Side-chain recognition between a minibinder and Streptomyces GrpE

The target is the nucleotide exchange factor GrpE from Streptomyces, possibly just one domain of it.

Target sequence: MLTALLPVLDAVDRACEHEPITPGLKDITSTLETQLATLGMREVGEEGEKFDPTRHEAVTHHLDTTARHLTCTKVLRSGYRLGDRLLRPAYVEVTGPPPADGQPGPERTTGGRQPG

Starting design: SSSSSFSYTDIIIIQAILASLLALARRAARRVREEGGPEDEREFAEAFFRIVLDFFRSLYEKYGPENSDLGEFLAEMIERMEELIEALEEAAN

Folding the sequences together gives this model.
Amino acid sequence: MLTALLPVLDAVDRACEHEPITPGLKDITSTLETQLATLGMREVGEEGEKFDPTRHEAVTHHLDTTARHLTCTKVLRSGYRLGDRLLRPAYVEVTGPPPADGQPGPERTTGGRQPG
Amino acid sequence: SSSSSFSYTDIIIIQAILASLLALARRAARRVREEGGPEDEREFAEAFFRIVLDFFRSLYEKYGPENSDLGEFLAEMIERMEELIEALEEAAN
Repeated sequence: MLTALLPVLDAVDRACEHEPITPGLKDITSTLETQLATLGMREVGEEGEKFDPTRHEAVTHHLDTTARHLTCTKVLRSGYRLGDRLLRPAYVEVTGPPPADGQPGPERTTGGRQPG
Repeated sequence: SSSSSFSYTDIIIIQAILASLLALARRAARRVREEGGPEDEREFAEAFFRIVLDFFRSLYEKYGPENSDLGEFLAEMIERMEELIEALEEAAN
């Protein structure tokens, strides 16, 4: 039942991305999110957020050797949690330093800007 | 705002969201009635149904008077959710 709700929430997110969202549509989608929050449901994945492998799935890694940690620089698909239970991770692109020694990382893209 | 001027596209999107929530609630209710699923899944489903009903009611109160087409659609959604919750409560007794 919970996983069947996620496509509805994805459709809401896509509707908000198509054009400048109208105030009425924004109010309705925000109201839905507020009501679901009373159930303990929370959106996971925000641009600028520190990458957390327990909540995010990184699908692309943009290297930034000046960064101290990985940051979620683009949310491809929102994740959701119910209380402390993760229903699904957010799919994100991350920017930050190379992975630590021997640690497996996501698929890498080096086409982005590389600060020196 | 004092004006709830939804575009035609907005109304279609809103109605699709509402209809999808009702369809999910109906599928969940059928599963709980027919399979007798775990008690915690039943309790969560009931909480979800009340959340959906409260969502429909809040939208009806805010936008129903200002937009008669949306108001009529929401009234139908509310009635379907009320029937679904009542049927589930009767099956539990």

All structures here are computed, and each change in binding is a model's judgment of the interface, not a measurement.

The starting minibinder, 93 residues long, lays two helices against a largely helical, nonpolar surface. Its first helix meets target residues from Met1 to Leu32, while its second runs past the target's Leu39, Gln35, Leu32 and Ile28. Binder Asp10 hydrogen-bonds to the target's Thr22, and binder Lys62 and Tyr63 engage the target's Asp27. Each variant is made from the best design so far, the incumbent, and compared with it.

1. The swaps A47G and F48T fall in the second helix, where Ala47 grazes the target's Leu39 and Phe48 rests against its Met1 and Leu39. One would expect this variant to bind far more weakly, and it is set aside. No reliable placement emerges. Losing the ring probably removes nonpolar cover, and glycine may also loosen the helix.

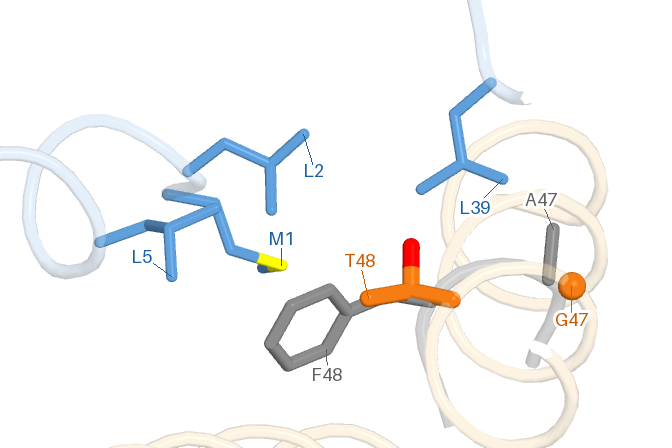
Swaps F48T and A47G near the target's Met1, Leu2, Leu5 and Leu39, with old side chains gray, new ones orange and target residues blue. Here and below, any dashes link polar atoms that lie close in one sampled model; a bond that most other predictions lack is treated as absent in the text.

2. A28F changes a first-helix alanine touching the target's Met1, and L59T a second-helix leucine touching its Ile28. The pair presumably makes a superior binder, which becomes the incumbent. Phe28 reaches the target's Leu2 as well as Met1, binder Arg31 joins in at Met1, and Thr59 still meets Ile28. Fuller coverage of the target's N-terminus is a plausible cause, though neither swap is tested alone.

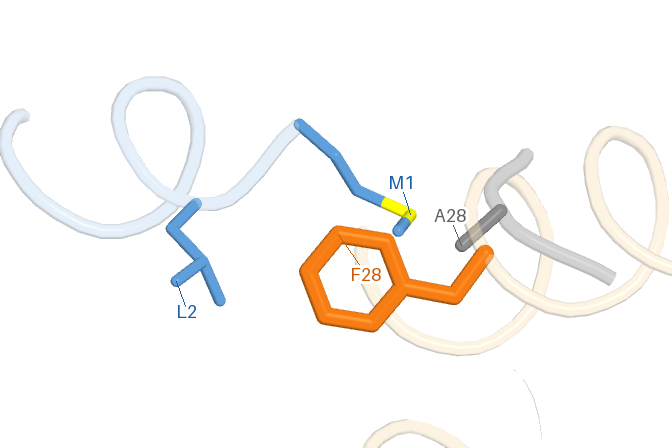
A28F beside the target's Met1 and Leu2.

3. F28M replaces the ring lying on the target's Met1 and Leu2, while E41H replaces a second-helix glutamate that skims Met1. Predicted binding is essentially unchanged, and the incumbent stays. Met28 holds only Met1, His41 makes no lasting contact, and binder Leu24 shifts from the target's Ala4 to Met1. An aromatic ring seems optional at position 28.

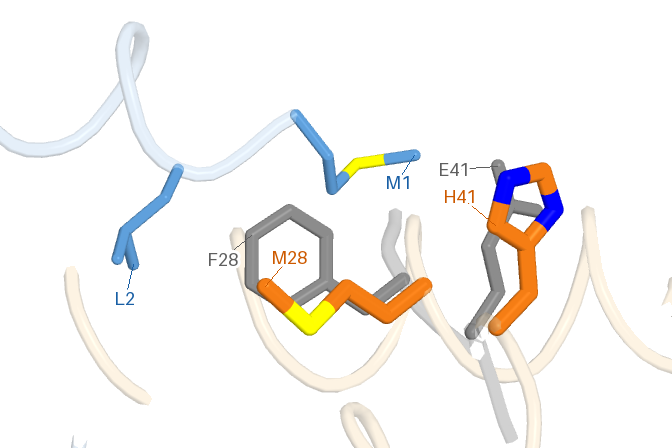
F28M and E41H near the target's Met1 and Leu2.

4. F28Q alters the same ring, and Y63H a second-helix tyrosine that hydrogen-bonds to the target's Asp27 and leans on Ile28. In the model, the binder ends up binding about as well as before, so neither swap is kept. His63 preserves the tyrosine's contacts, as a polar ring can. Gln28 retains Met1, although binder Ile13 and Arg31 lose the target's Ala15 and Met1, respectively. Reach may matter more than polarity at position 28.

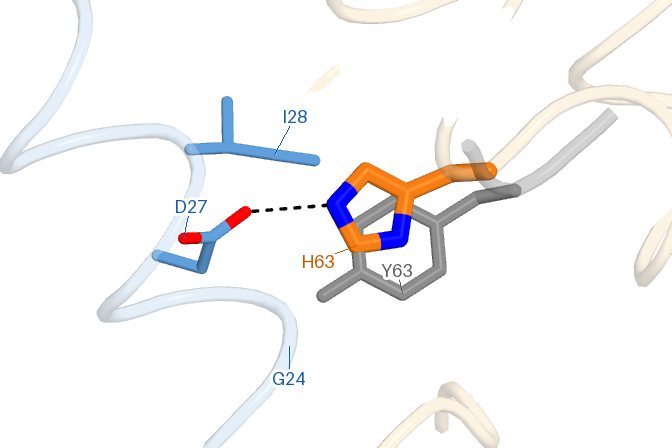
Y63H with the target's Gly24, Asp27 and Ile28.

5. D10E lengthens a first-helix aspartate bonded to the target's Thr22 and touching Leu25. I51A shortens a second-helix isoleucine set against its Gln35 and Leu39. Computed affinity is sharply reduced, and the incumbent stands. Both new residues keep the old partners, and only binder Ile13's contact with the target's Ala15 disappears, so contacts explain little. Alanine may fill its space too thinly, or glutamate may fit awkwardly.

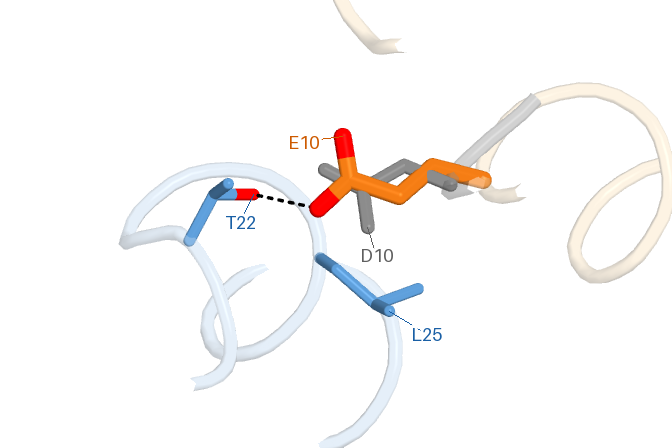
D10E beside the target's Thr22 and Leu25.

6. I14M and L21I alter the first helix, where Ile14 meets the target's Leu25 and Ile28, and Leu21 its Val8 and Leu32. Built from the incumbent, this variant is predicted to be much the weaker binder and is dropped. The model cannot dock it with confidence. Both swaps stay hydrophobic, which suggests that shape matters at one or both sites.

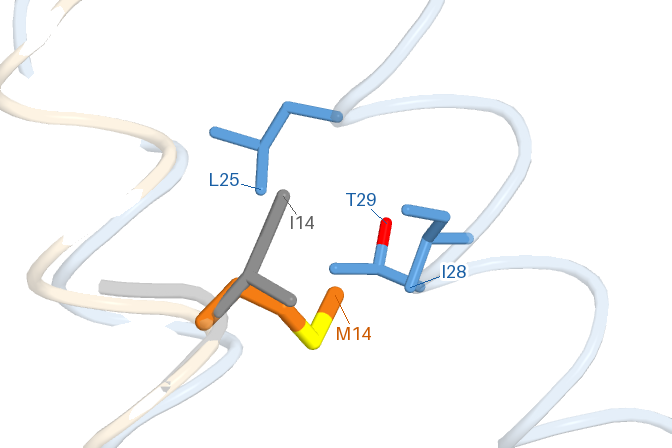
I14M, overlaid on the incumbent's pose, with the target's Leu25, Ile28 and Thr29.

7. E41H recurs at the fringe of the target's Met1, now with I51V at the isoleucine facing its Gln35 and Leu39. One would expect about equally tight binding, and the incumbent remains. His41 again has no steady partner, while Val51 keeps both. Binder Ile13 loses the target's Ala15 here too, so that loss alone is unlikely to explain variant 5. Valine apparently supplies enough bulk.

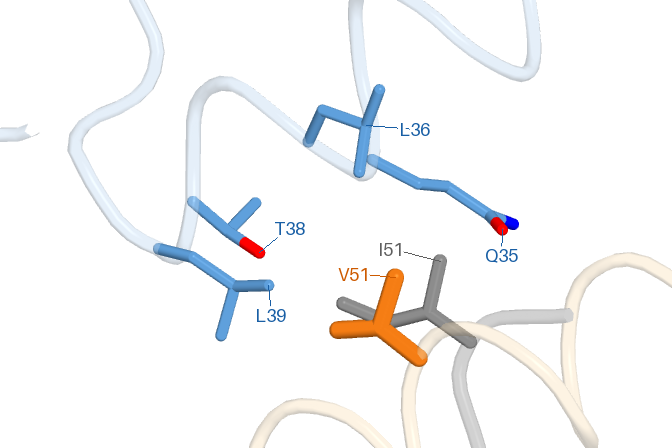
I51V among the target's Gln35, Leu36, Thr38 and Leu39.

8. D10Y replaces the aspartate bonded to the target's Thr22, and F44S a second-helix ring touching its Leu2, Leu39 and Leu82. These swaps presumably leave the binder far inferior, and they are discarded. Its position on the target becomes uncertain. Tyrosine could crowd the Thr22 loop, while serine offers little to a patch of leucines.

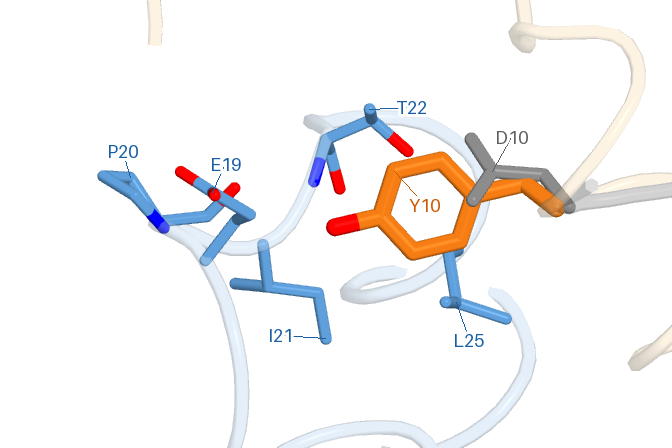
D10Y, laid onto the incumbent's pose, by the target's Glu19, Pro20, Ile21, Thr22 and Leu25.

9. F44L and F55L exchange second-helix rings for leucines. Phe44 touches the target's Leu2, Leu39 and Leu82, and Phe55 its Ile28, Thr31 and Leu32. Modelled binding is roughly unchanged, leaving the incumbent in place. Leu44 gives up Leu82, Leu55 gives up Ile28, and binder Phe48 loses Leu39. New contacts may compensate: binder Ser5 gains a backbone hydrogen bond with the target's Thr22, and binder Tyr63 reaches its Gly24.

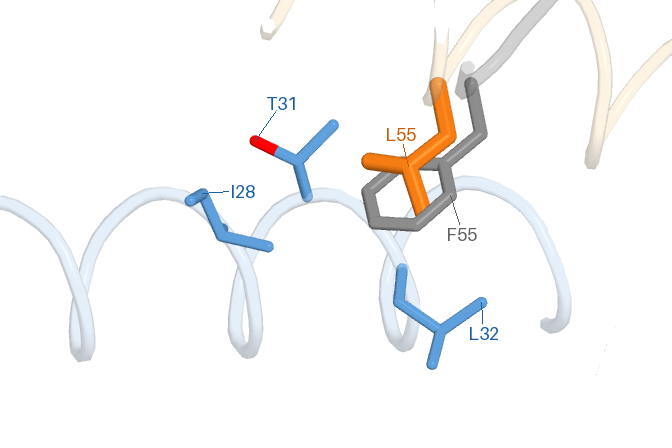
F55L against the target's Ile28, Thr31 and Leu32.

10. F6D changes a loop residue lying over the target's Gly24 and Ile28, and L24A a first-helix residue against its Ala4 and Leu5. The binder is predicted to end up binding far worse, and both swaps are rejected. No convincing complex forms in the model. A charge on nonpolar surface and a gap left by alanine are both plausible causes.

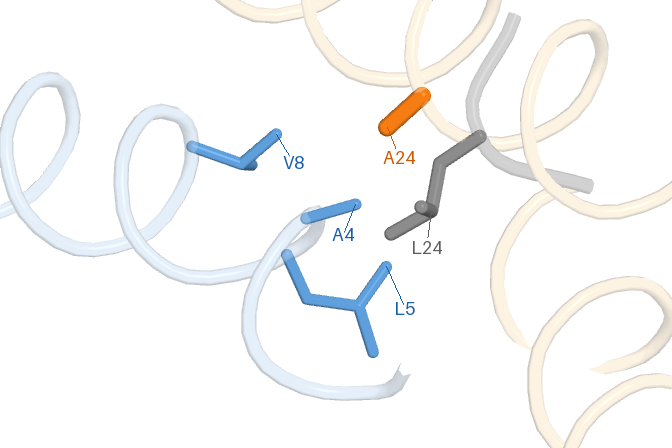
L24A near the target's Ala4, Leu5 and Val8.

11. I13F enlarges a first-helix residue touching the target's Ala15 and Leu25, while F44I replaces the ring at its Leu2, Leu39 and Leu82. Predicted affinity improves, making this the incumbent. Phe13 adds the target's Ala11 and Val12, whereas Ile44 retains only Leu2. Binder Phe28 gains the target's Ala4, and binder Ser5 forms a backbone hydrogen bond with Thr22. Small alanines probably leave room for the new ring, though the swaps share the credit.

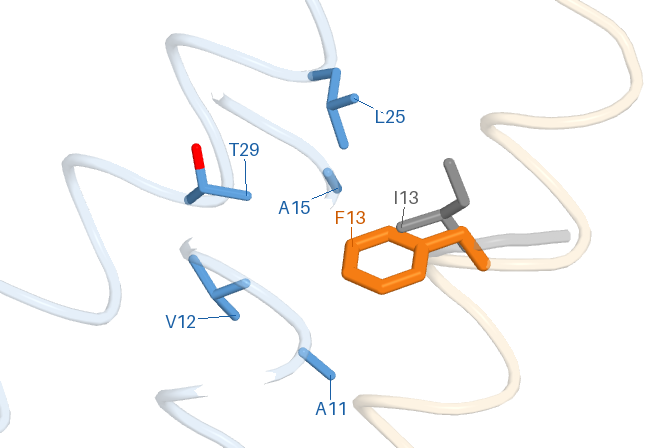
I13F with the target's Ala11, Val12, Ala15, Leu25 and Thr29.

12. A29V alters a first-helix residue with no regular target contact, and I44L the residue touching the target's Leu2. This variant is expected to be the weaker binder and is not kept. Leu44 still meets Leu2 and Val29 stays clear of the target, but binder Phe28 loses Ala4. Since variant 9 tolerates Leu44, valine may be disturbing the helix, though that is uncertain.

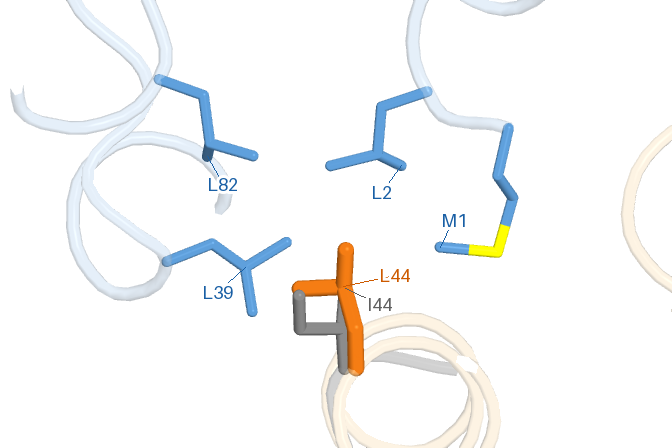
I44L near the target's Met1, Leu2, Leu39 and Leu82.

13. L21I changes the leucine against the target's Leu32, and E41L the glutamate now resting on its Met1. One would expect much weaker binding, so the incumbent holds. Ile21 keeps Leu32, but Leu41 leaves Met1, and binder Ile17, Phe28 and Ile44 lose the target's Val12, Ala4 and Leu2, respectively. Variant 6 also carries L21I, hinting that branching near the backbone unsettles this helix.

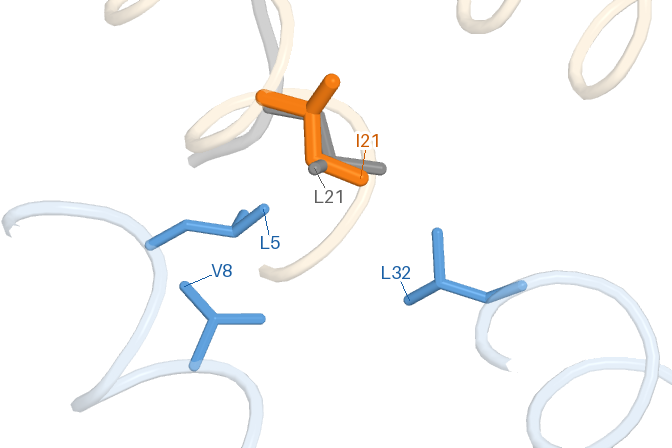
L21I among the target's Leu5, Val8 and Leu32.

14. F13L replaces the ring spanning the target's Ala11, Val12, Ala15 and Leu25, and I17A the isoleucine one turn along, against its Val8 and Val12. The result is presumably far inferior and is abandoned. The model finds no dependable binding arrangement. Shrinking both neighbors likely leaves a hollow over the target's Val12.

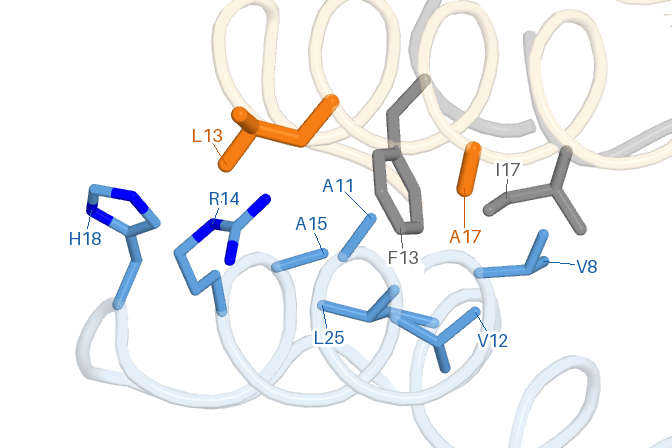
F13L and I17A facing the target's Val8, Ala11, Val12, Arg14, Ala15, His18 and Leu25.

15. E41Q neutralizes the glutamate on the target's Met1. Y63E replaces the tyrosine that bonds to its Asp27 and covers Gly24 and Ile28. Computed binding is greatly reduced, and the incumbent is retained. The variant cannot be placed with any certainty. Glu63 would bring a negative charge beside Asp27, a likely penalty that the tolerated histidine avoids.

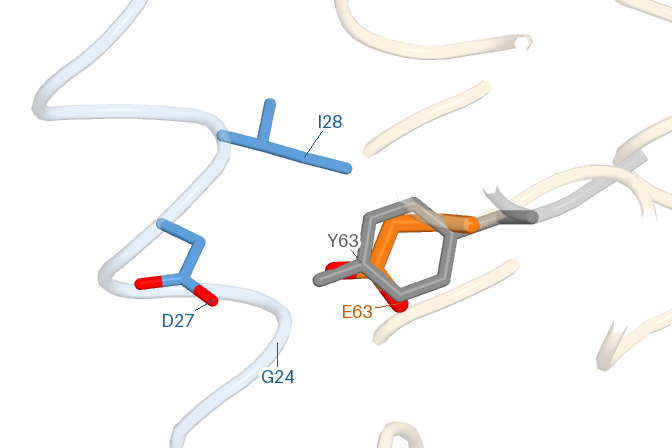
Y63E beside the target's Gly24, Asp27 and Ile28.

16. R27S shortens a first-helix arginine that brushes the target's Ala4, and S58I enlarges a second-helix serine with no persistent target contact. By prediction, the binder ends up binding better and becomes the incumbent. Ser27 stays off the target, Ile58 lightly touches its Thr31 and Gln35, and binder Leu21 loses Leu32. These contacts hardly explain the gain, though isoleucine may extend the nonpolar face.

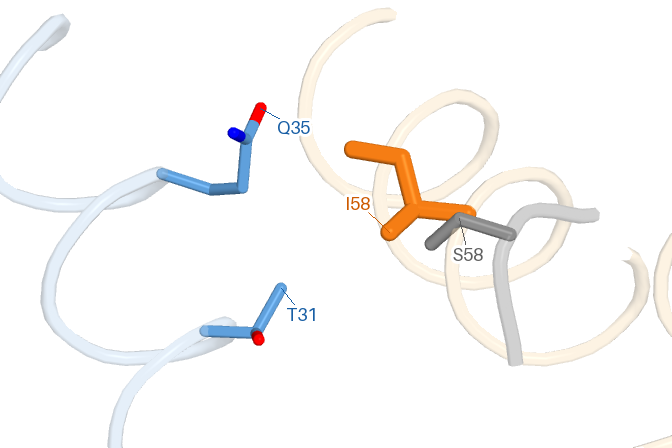
S58I near the target's Thr31 and Gln35.

17. S5P alters a loop serine with backbone hydrogen bonds to the target's Thr22 and Gly24, and D40S a second-helix aspartate lacking a stable target partner. Predicted affinity is about the same, so the incumbent stays. Pro5 keeps both bonds, probably because they do not need the serine side chain, and Ser40 remains unengaged.

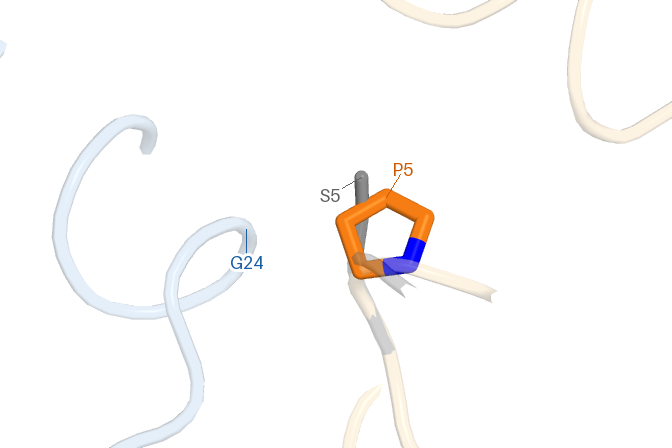
S5P next to the target's Gly24.

The best design is variant 16, which carries I13F, R27S, A28F, F44I, S58I and L59T. It is predicted to bind far better than the start, with a confidently modelled interface.

Final design: SSSSSFSYTDIIFIQAILASLLALARSFARRVREEGGPEDEREIAEAFFRIVLDFFRITYEKYGPENSDLGEFLAEMIERMEELIEALEEAAN

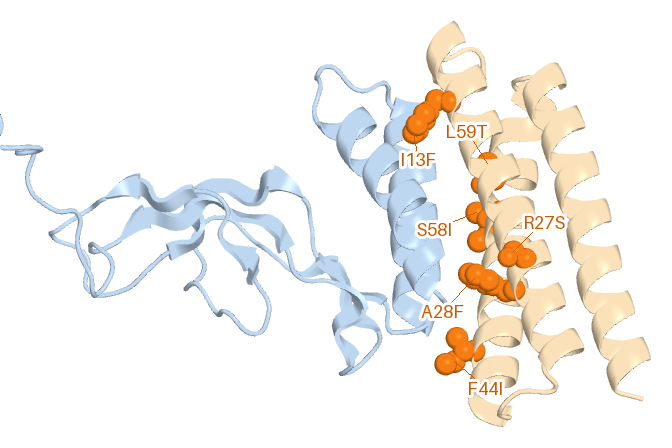
The final complex, with the target pale blue, the binder pale orange and side chains that differ from the start as orange spheres.

The predictions favor a well-filled hydrophobic face with polar anchors at one end, although paired swaps leave individual roles tentative. Binder Phe13 and Ile17 cover the target's stretch from Val8 to Ala15, Phe6 and Ile14 meet its Ile28, and Leu24 meets Ala4 and Leu5. Position 21 appears to prefer leucine. Position 28 suits a side chain long enough to cover the target's Met1, aromatic or not. In the second helix, binder positions 44, 48, 51 and 55 favor substantial nonpolar groups against the target's Leu2, Leu36, Leu39 and Leu32, with valine tolerated at 51 and leucine at 55.

For anchors, the predictions favor binder Asp10 and the backbone at position 5 along the target's Thr22 loop, and binder Lys62 with a hydrogen-bonding ring at 63 for its Asp27. They disfavor negative charge at binder positions 6 and 63, longer side chains at 10, and cutting the large hydrophobic residues down to alanine, serine or threonine at 17, 24, 44, 48 and 51.